# Tuning a minibinder against an archaeal ACT domain protein

The target was an ACT domain-containing protein from Candidatus Woesearchaeota archaeon.

Target sequence: MTSTKQLEMFVRLVMPDNIALTAKHTLLKMGFKLADLRREDYFRFEADAKNTEELKNLLAKTDVLANANKHKVSFDLERDGTKILVTEIDNTSQGLLHTLRERLGFAQIHAASNGTLWTFIGCTEEDAVKMTKELLINEHYQEFKVLQ

Starting binder sequence: QEEEAKELRKIAKKMDKKIVNIAKKLPRMEEEELEGGDDDDDFDELEDFKEKLMQIIFRLKAAKREFKEGKYDLEELKKILKELEELVEEIEEQ

A model of the two together, with the target as the first chain:
């Protein structure tokens, strides 16, 4: 049975995230109200697998995606707050996919993409979108969407 | 006041241009790190570069907003520009 699964991978710092802290403080200084702001590396994969658990374990140990000494890896989207995914407009992710398939042996992975996931706590989705437009993207080369 | 405002606009435009140019190079830099093997020092340097760049971008956006509100600080904008220029020089040395 051929089964293509979609897998999301979230990578965050175990130490305080200075980029997220600076962004939060900047947004507060701009007059927005926000209880917390988190940042994660986001990956999405499409893979041929009946059971993704072995694939998850292998991906979590892959140094290209995460450094075990610096990062915490999850494969489940947390349901708190508003999730805003920022991606580059011309991001091909072809280098990532090629490295995973050809160099690291992930023959089962057929598509890969990446971005930055921002989690807004203590505000409305409308405010999170406004804050993203005001600070977190450069419209010349980045776009965003609300993840659900 | 008028002369200061003109200098501020010139500096901000120069910074925007530099940021866009860096952003266009980032995908290639990331691909080269992936292809160049698993050197932890090179990977950490790229992550440090991205962190510095994002902090500069955030400060610039906050400064531009203060400028629209008539609360501008030319010295802060010049400092941000200097930091951006230093960051660009670091990447060009590689």
């Amino acid at each position: 049975m051929t089964s293509t699964k979609q897998l999301e991978m979230f990578v965050r710092l175990v130490m305080p995230d200075n980029i997220a802290l600076t962004a939060k403080h900047t947004l507060l200084k701009m007059g927005f109200k926000l209880a917390d702001l988190r940042r994660e590396d986001y990956f999405r994969f499409e893979a041929d697998a009946k059971n993704t658990e072995e694939l998850k374990n292998l991906l979590a140990k892959t140094d290209v995606l995460a450094n075990a000494n610096k990062h915490k890896v999850s494969f489940d989207l947390e349901r708190d707050g508003t999730k805003i995914l920022v991606t580059e407009i011309d991001n091909t992710s072809q280098g990532l996919l090629h490295t995973l398939r050809e160099r690291l042996g992930f023959a089962q992975i057929h598509a890969a993409s990446n971005g930055t996931l921002w989690t807004f706590i203590g505000c409305t989705e409308e405010d999170a979108v406004k804050m993203t437009k005001e600070l977190l993207i450069n419209e010349h080369y980045q776009e965003f969407k609300v993840l659900q | 006041q008028e002369e200061e405002a003109k200098e501020l606009r010139k500096i901000a435009k120069k910074m925007d241009k530099k940021i866009v140019n860096i952003a266009k190079k980032l995908p290639r830099m990331e691909e080269e790190e992936l292809e160049g093997g698993d050197d932890d020092d090179d990977f950490d340097e790229l992550e440090d570069f991205k962190e510095k760049l994002m902090q500069i971008i955030f400060r610039l956006k906050a400064a531009k907003r203060e400028f629209k509100e008539g609360k501008y600080d030319l010295e802060e904008l010049k400092k941000i520009l200097k930091e951006l220029e230093e960051l660009v020089e670091e990447i060009e040395e590689q």

All structures and binding effects here are computed predictions that only experiments could confirm.

## Candidate 1: R65Y

With R65Y in the binder's second helix, the complex was predicted to be more stable. Arg65 had formed a salt bridge with target Glu134 and met target Met30 through packing and a backbone hydrogen bond. Tyr65 instead lay against target Met30, Phe32 and Glu134, while binder Lys68 took over the salt bridge. An aromatic ring plausibly suited this partly greasy patch, and the candidate became the running best.

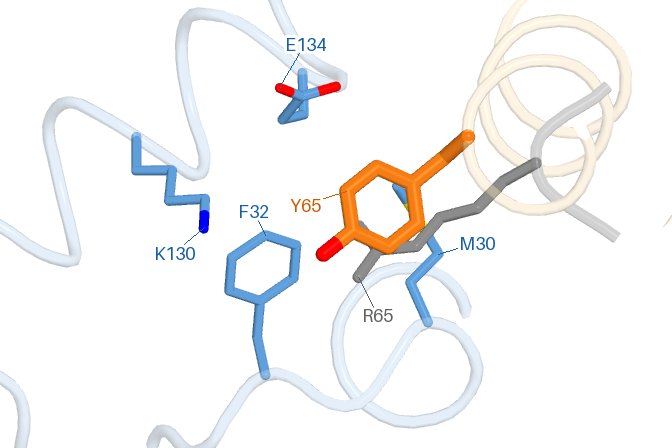
R65Y beside target Met30, Phe32 and Glu134, with the old side chain in gray, the new one in orange and target residues in blue. Dashes in these pictures mark polar contacts in a single prediction; the discussion ignores those that don't recur across predictions.

## Candidate 2: F58E+K61G+K68N

With F58E+K61G+K68N, the binder was predicted to hold the target far less tightly, and it could not be placed reliably. Phe58 had covered target Ile19, Thr22, Ala23, Leu135 and Leu136, Lys61 had bonded to the target's Ile137 backbone, and Lys68 had paired with target Glu134. Putting a charge on a hydrophobic patch while removing those polar links probably cost too much, though the blame could not be divided. The mutations were dropped.

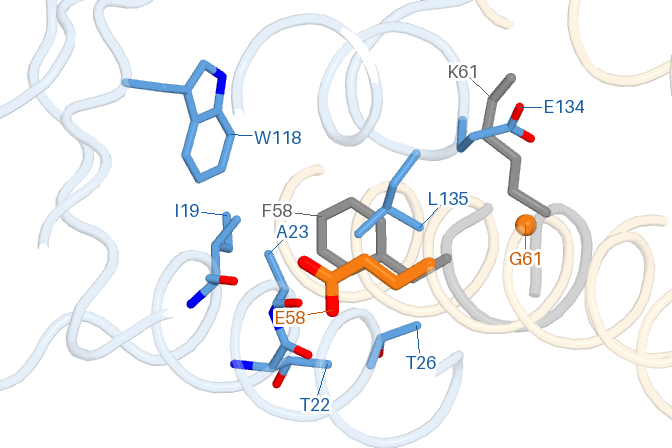
F58E and K61G laid onto the earlier pose, near target Ile19, Ala23, Trp118 and Leu135.

## Candidate 3: Q55E+F58W

The binder with Q55E+F58W was a weaker predicted hit than the running best and was set aside. Position 55 only grazed target Thr22 before and after. Trp58 kept the phenylalanine's partners and added target Trp118, so the contacts did not explain the decline. The larger ring may have fitted awkwardly, or the new charge may have been unfavorable.

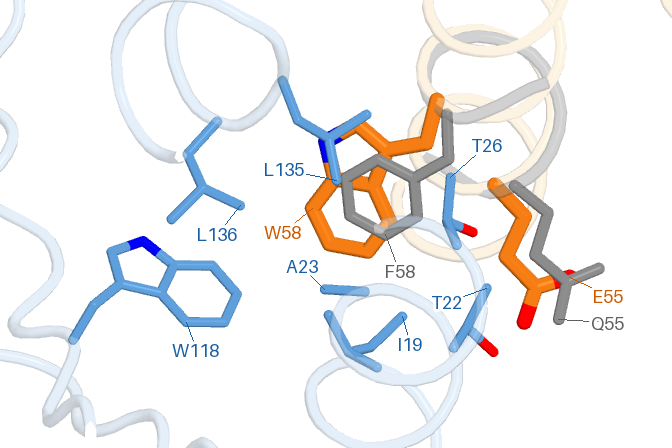
F58W and Q55E with target Ile19, Thr22, Trp118 and Leu135.

## Candidate 4: F58I+K61N+K68R

The binder bearing F58I+K61N+K68R outperformed the running best in the predictions. The smaller Ile58 touched only target Leu135 and Leu136, and Arg68 preserved the salt bridge to target Glu134. Asn61 kept the lysine's hydrogen bond to the target's Ile137 backbone and added one to the Leu135 backbone. A short amide can fasten exposed backbone with less loss of flexibility than lysine, which may have helped. All three mutations were carried forward together.

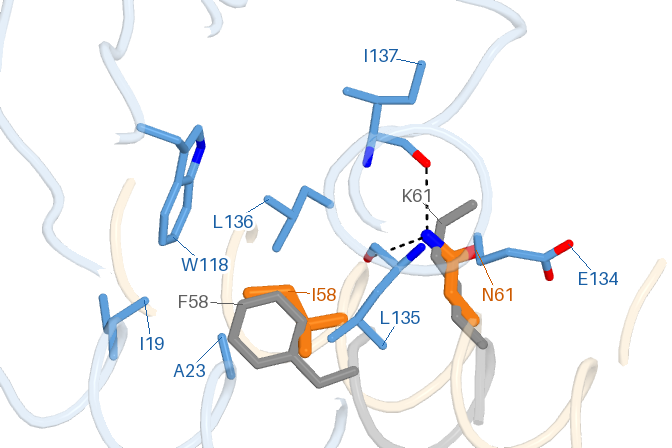
F58I and K61N beside target Leu135, Leu136 and Ile137.

## Candidate 5: E31R+F43L+E51Q

For E31R+F43L+E51Q, computed binding was on par with the running best, which stayed in place. Arg31, in the first helix, still rested on target Gly95. In the second helix, Leu43 kept target Val64 and added Asp63, while Gln51 kept target Ile19 but lost a salt bridge to Arg39. That bridge may have been worth little, unless the other changes offset its loss.

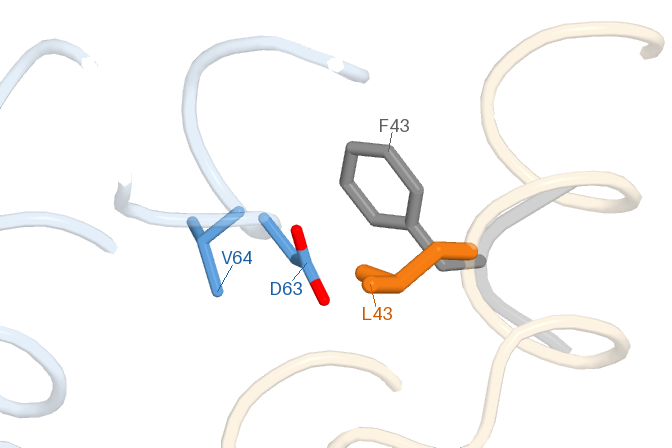
F43L next to target Asp63 and Val64.

## Candidate 6: D38S+E47I

Once the binder acquired D38S+E47I, the modelled complex was about as stable as before. Loop position 38 only brushed target Arg103 with either side chain. Ile47 removed a negative charge near target Asp41 but found no lasting partner, suggesting that the repulsion had been mild. Neither mutation was kept.

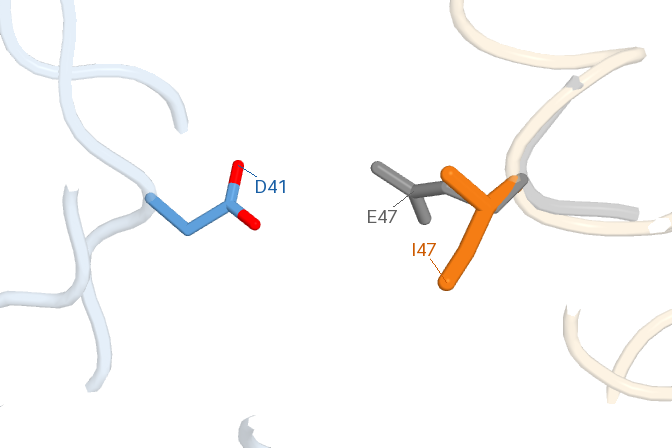
E47I near target Asp41.

## Candidate 7: A23M+I57V

With A23M+I57V, the binder appeared in the predictions to bind about as tightly. Binder Ala23 had touched target Tyr141. Met23 also reached target Asn138 and Gln142, and its backbone hydrogen-bonded to Tyr141. On the other helix, Val57 lost the isoleucine's contact with that same tyrosine. Gain and loss may have cancelled, and the running best stood.

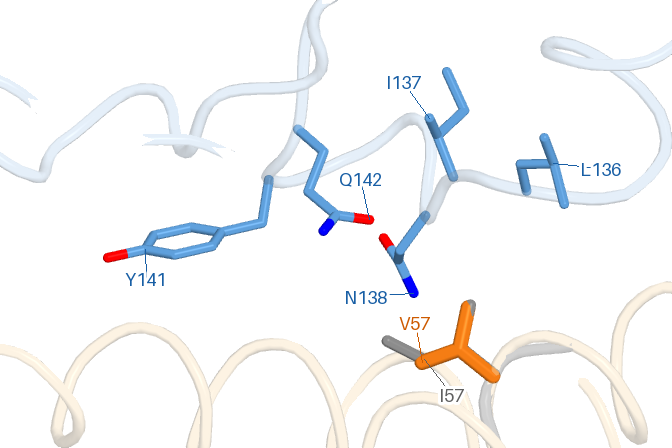
I57V beside target Ile137, Asn138 and Tyr141.

## Candidate 8: E51N+A62Y

The binder with E51N+A62Y was a stronger predicted hit and became the running best. Ala62 had hardly reached the target, whereas Tyr62 lay across target Thr26, Lys29 and Met30. Asn51 stayed on target Ile19 but gave up the salt bridge to Arg39, which binder Met54 now touched. Filling the space beside the target helix seemed the likelier benefit, although neither mutation was tested alone.

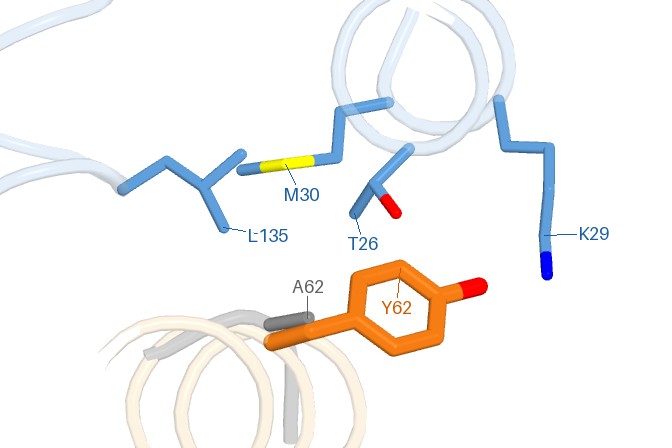
A62Y with target Thr26, Lys29 and Met30.

## Candidate 9: M54K+I58L+N61F

The binder bearing M54K+I58L+N61F fell far below the running best in predicted binding and was discarded. No trustworthy arrangement of the complex emerged. Lys54 put a charge where methionine had nestled against target Ile19, Arg39 and Trp118, and a phenylalanine side chain at 61 could not replace the asparagine's hydrogen bonds. Either looked more disruptive than the conservative swap at 58, but their effects were not separated.

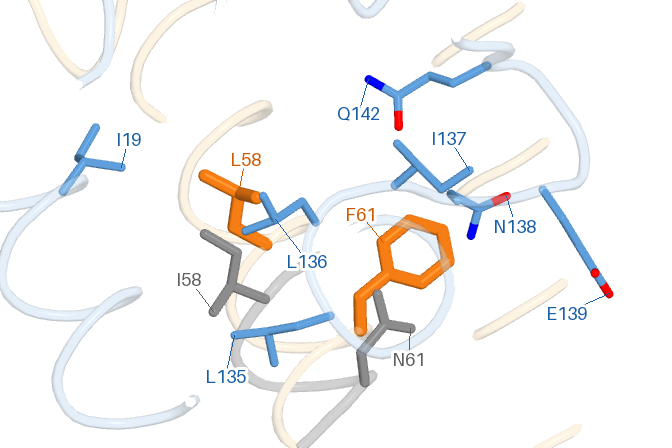
N61F and I58L laid onto the earlier pose, near target Leu135, Leu136 and Ile137.

## Candidate 10: K24R

K24R left predicted affinity level with the running best and was not retained. Neither lysine nor arginine at this first-helix position made lasting contact with the target, so exchanging positive charges presumably changed little.

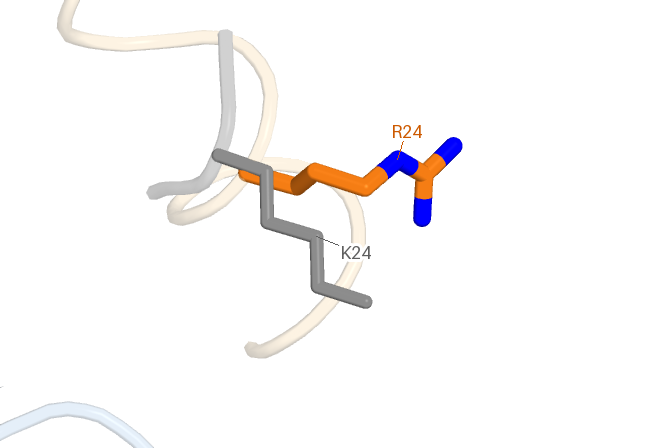
K24R on the binder, with no target residue close enough to draw.

## Candidate 11: N61K

When the binder took on N61K, the complex was predicted to be less stable. The restored lysine bonded to the backbone of target Lys133 and Ile137 and gained a salt bridge with Glu139, but lost the bond to Leu135. Nearby, binder Ile57 lost target Ile137, and binder Ile58 lost target Leu136.

This single mutation isolated the value of Asn61, which stayed. The shorter side chain probably let the helix sit snugly, an advantage that the new salt bridge did not repay.

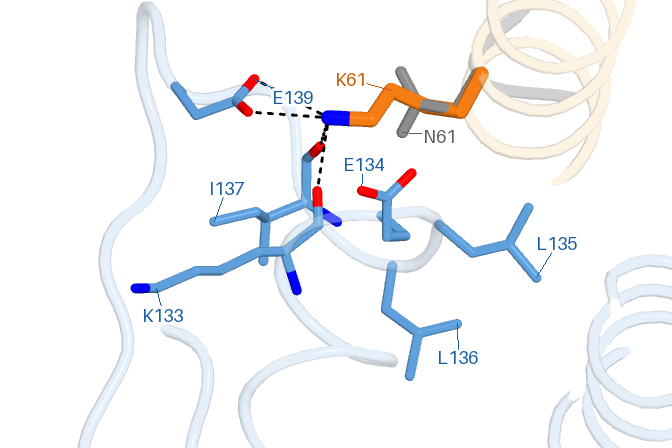
N61K with target Lys133, Leu135, Ile137 and Glu139.

## Candidate 12: N51V+N61Y

With N51V+N61Y, the binder was expected to bind far less tightly, and the pair was rejected. Val51 still touched target Ile19. Tyr61 hydrogen-bonded to target Asn138 but lost the backbone bonds to Leu135 and Ile137, and the binder shifted on the target. A bulky ring may have been unable to fit where asparagine sat, though Val51 could also have contributed.

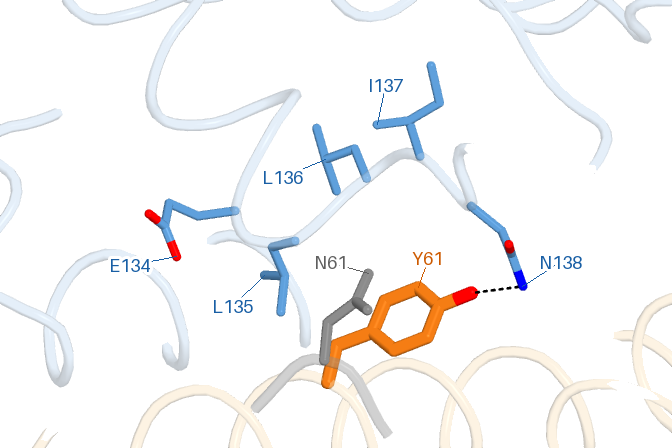
N61Y beside target Leu135, Ile137 and Asn138.

## Candidate 13: D38I+D44E

The binder with D38I+D44E was a comparable predicted hit and did not replace the running best. Binder Asp38 by now formed a salt bridge with target Arg103, which Ile38 exchanged for packing. The longer Glu44 bridged to target Lys70, which aspartate had only skimmed in that model. These trades may have balanced, or each may have mattered little.

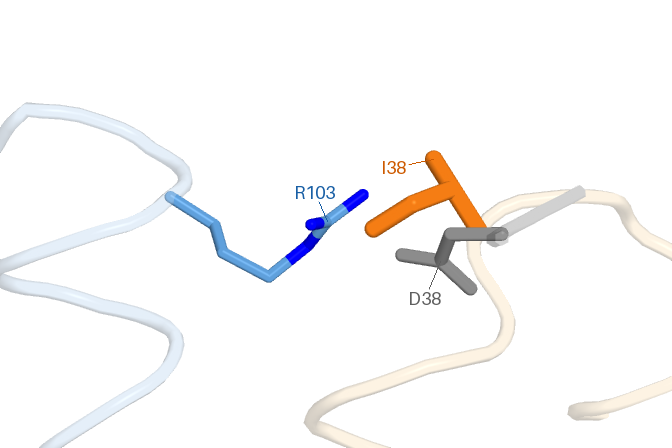
D38I next to target Arg103.

## Candidate 14: D38T+F43K

The binder bearing D38T+F43K performed like the running best in the calculations and was not adopted. Thr38 let go of target Arg103, while Lys43 traded packing on target Val64 for a hydrogen bond to the Asp63 backbone. Both binder positions again seemed tolerant of quite different chemistry.

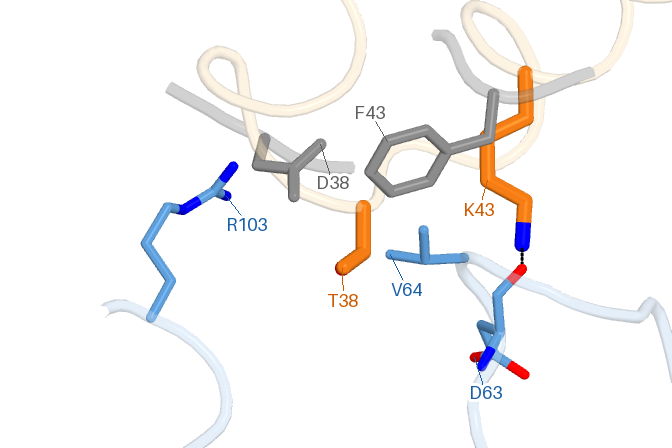
F43K and D38T with target Asp63, Val64 and Arg103.

## Candidate 15: K52R+I58F

For K52R+I58F, predicted binding was tighter than that of the running best, and both mutations were kept. Position 52 had no stable target partner either way. The restored Phe58 retained target Leu135 and Leu136 and extended to Ile19, Ala23 and Trp118, although some packing was lost at binder positions 43, 54 and 57.

Fuller coverage of the hydrophobic patch was the likeliest explanation, though I58F was not tested alone. If so, candidate 4 may have improved despite its isoleucine.

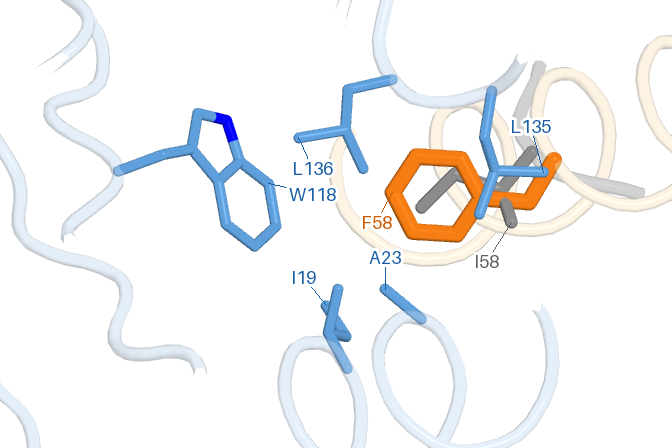
I58F among target Ile19, Ala23, Trp118, Leu135 and Leu136.

## Candidate 16: E31S

With E31S added, the complex was computed to be about as stable as before. Glu31 had leaned on target Gly95, which the shorter serine scarcely reached. That contact apparently contributed little, and the mutation was left out.

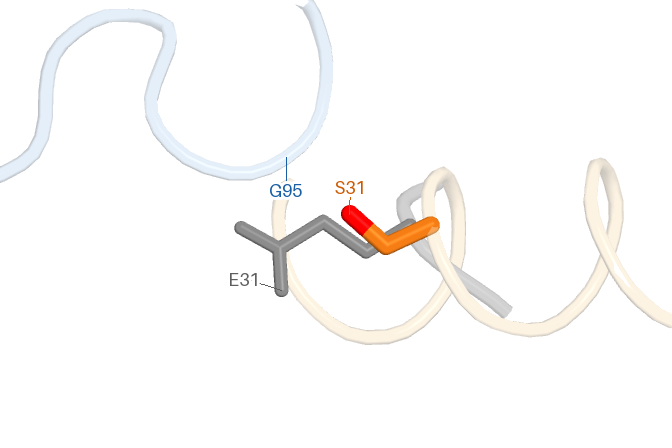
E31S near target Gly95.

## The final design

Candidate 15 was the overall best, with far better predicted binding than the start and a confidently modelled interface. It carried E51N+K52R+K61N+A62Y+R65Y+K68R, with position 58 back at its original phenylalanine.

Final binder sequence: QEEEAKELRKIAKKMDKKIVNIAKKLPRMEEEELEGGDDDDDFDELEDFKNRLMQIIFRLNYAKYEFREGKYDLEELKKILKELEELVEEIEEQ

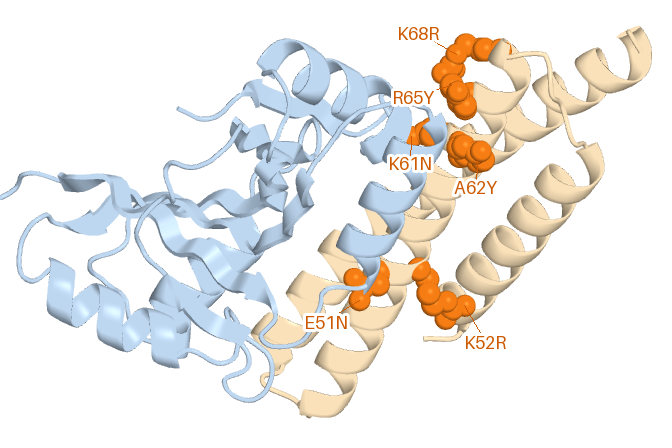
The final complex, with the target in pale blue, the binder in pale orange and side chains that differ from the start as orange spheres.

## What this target wants from a binder

The predictions favored a hydrophobic center on the binder's second helix, with Phe58 covering target Ile19, Ala23, Trp118, Leu135 and Leu136, and Met54 alongside. Next to it they favored a short amide, Asn61, bonded to the target backbone at Leu135 and Ile137. Farther along, the preferred design placed tyrosines at 62 and 65 around target Met30, and a positive side chain at 68 opposite target Glu134. Of these choices, only Asn61 and Tyr65 were supported by single mutations.

On the first helix, nonpolar Ile19, Val20 and Ala23 met target Tyr141, while binder Leu34 sat against target Val64, Leu96 and Thr99, though their importance was not isolated. Binder positions 24, 31, 38, 43, 44 and 47 accepted changes with little predicted effect.

The predictions disfavored lysine at 61, as well as combinations that put glycine or an aromatic ring there, a charge at 54 or 58, or tryptophan at 58. Overall, they seemed to reward well-fitted packing and hydrogen bonds to the target backbone more than extra salt bridges.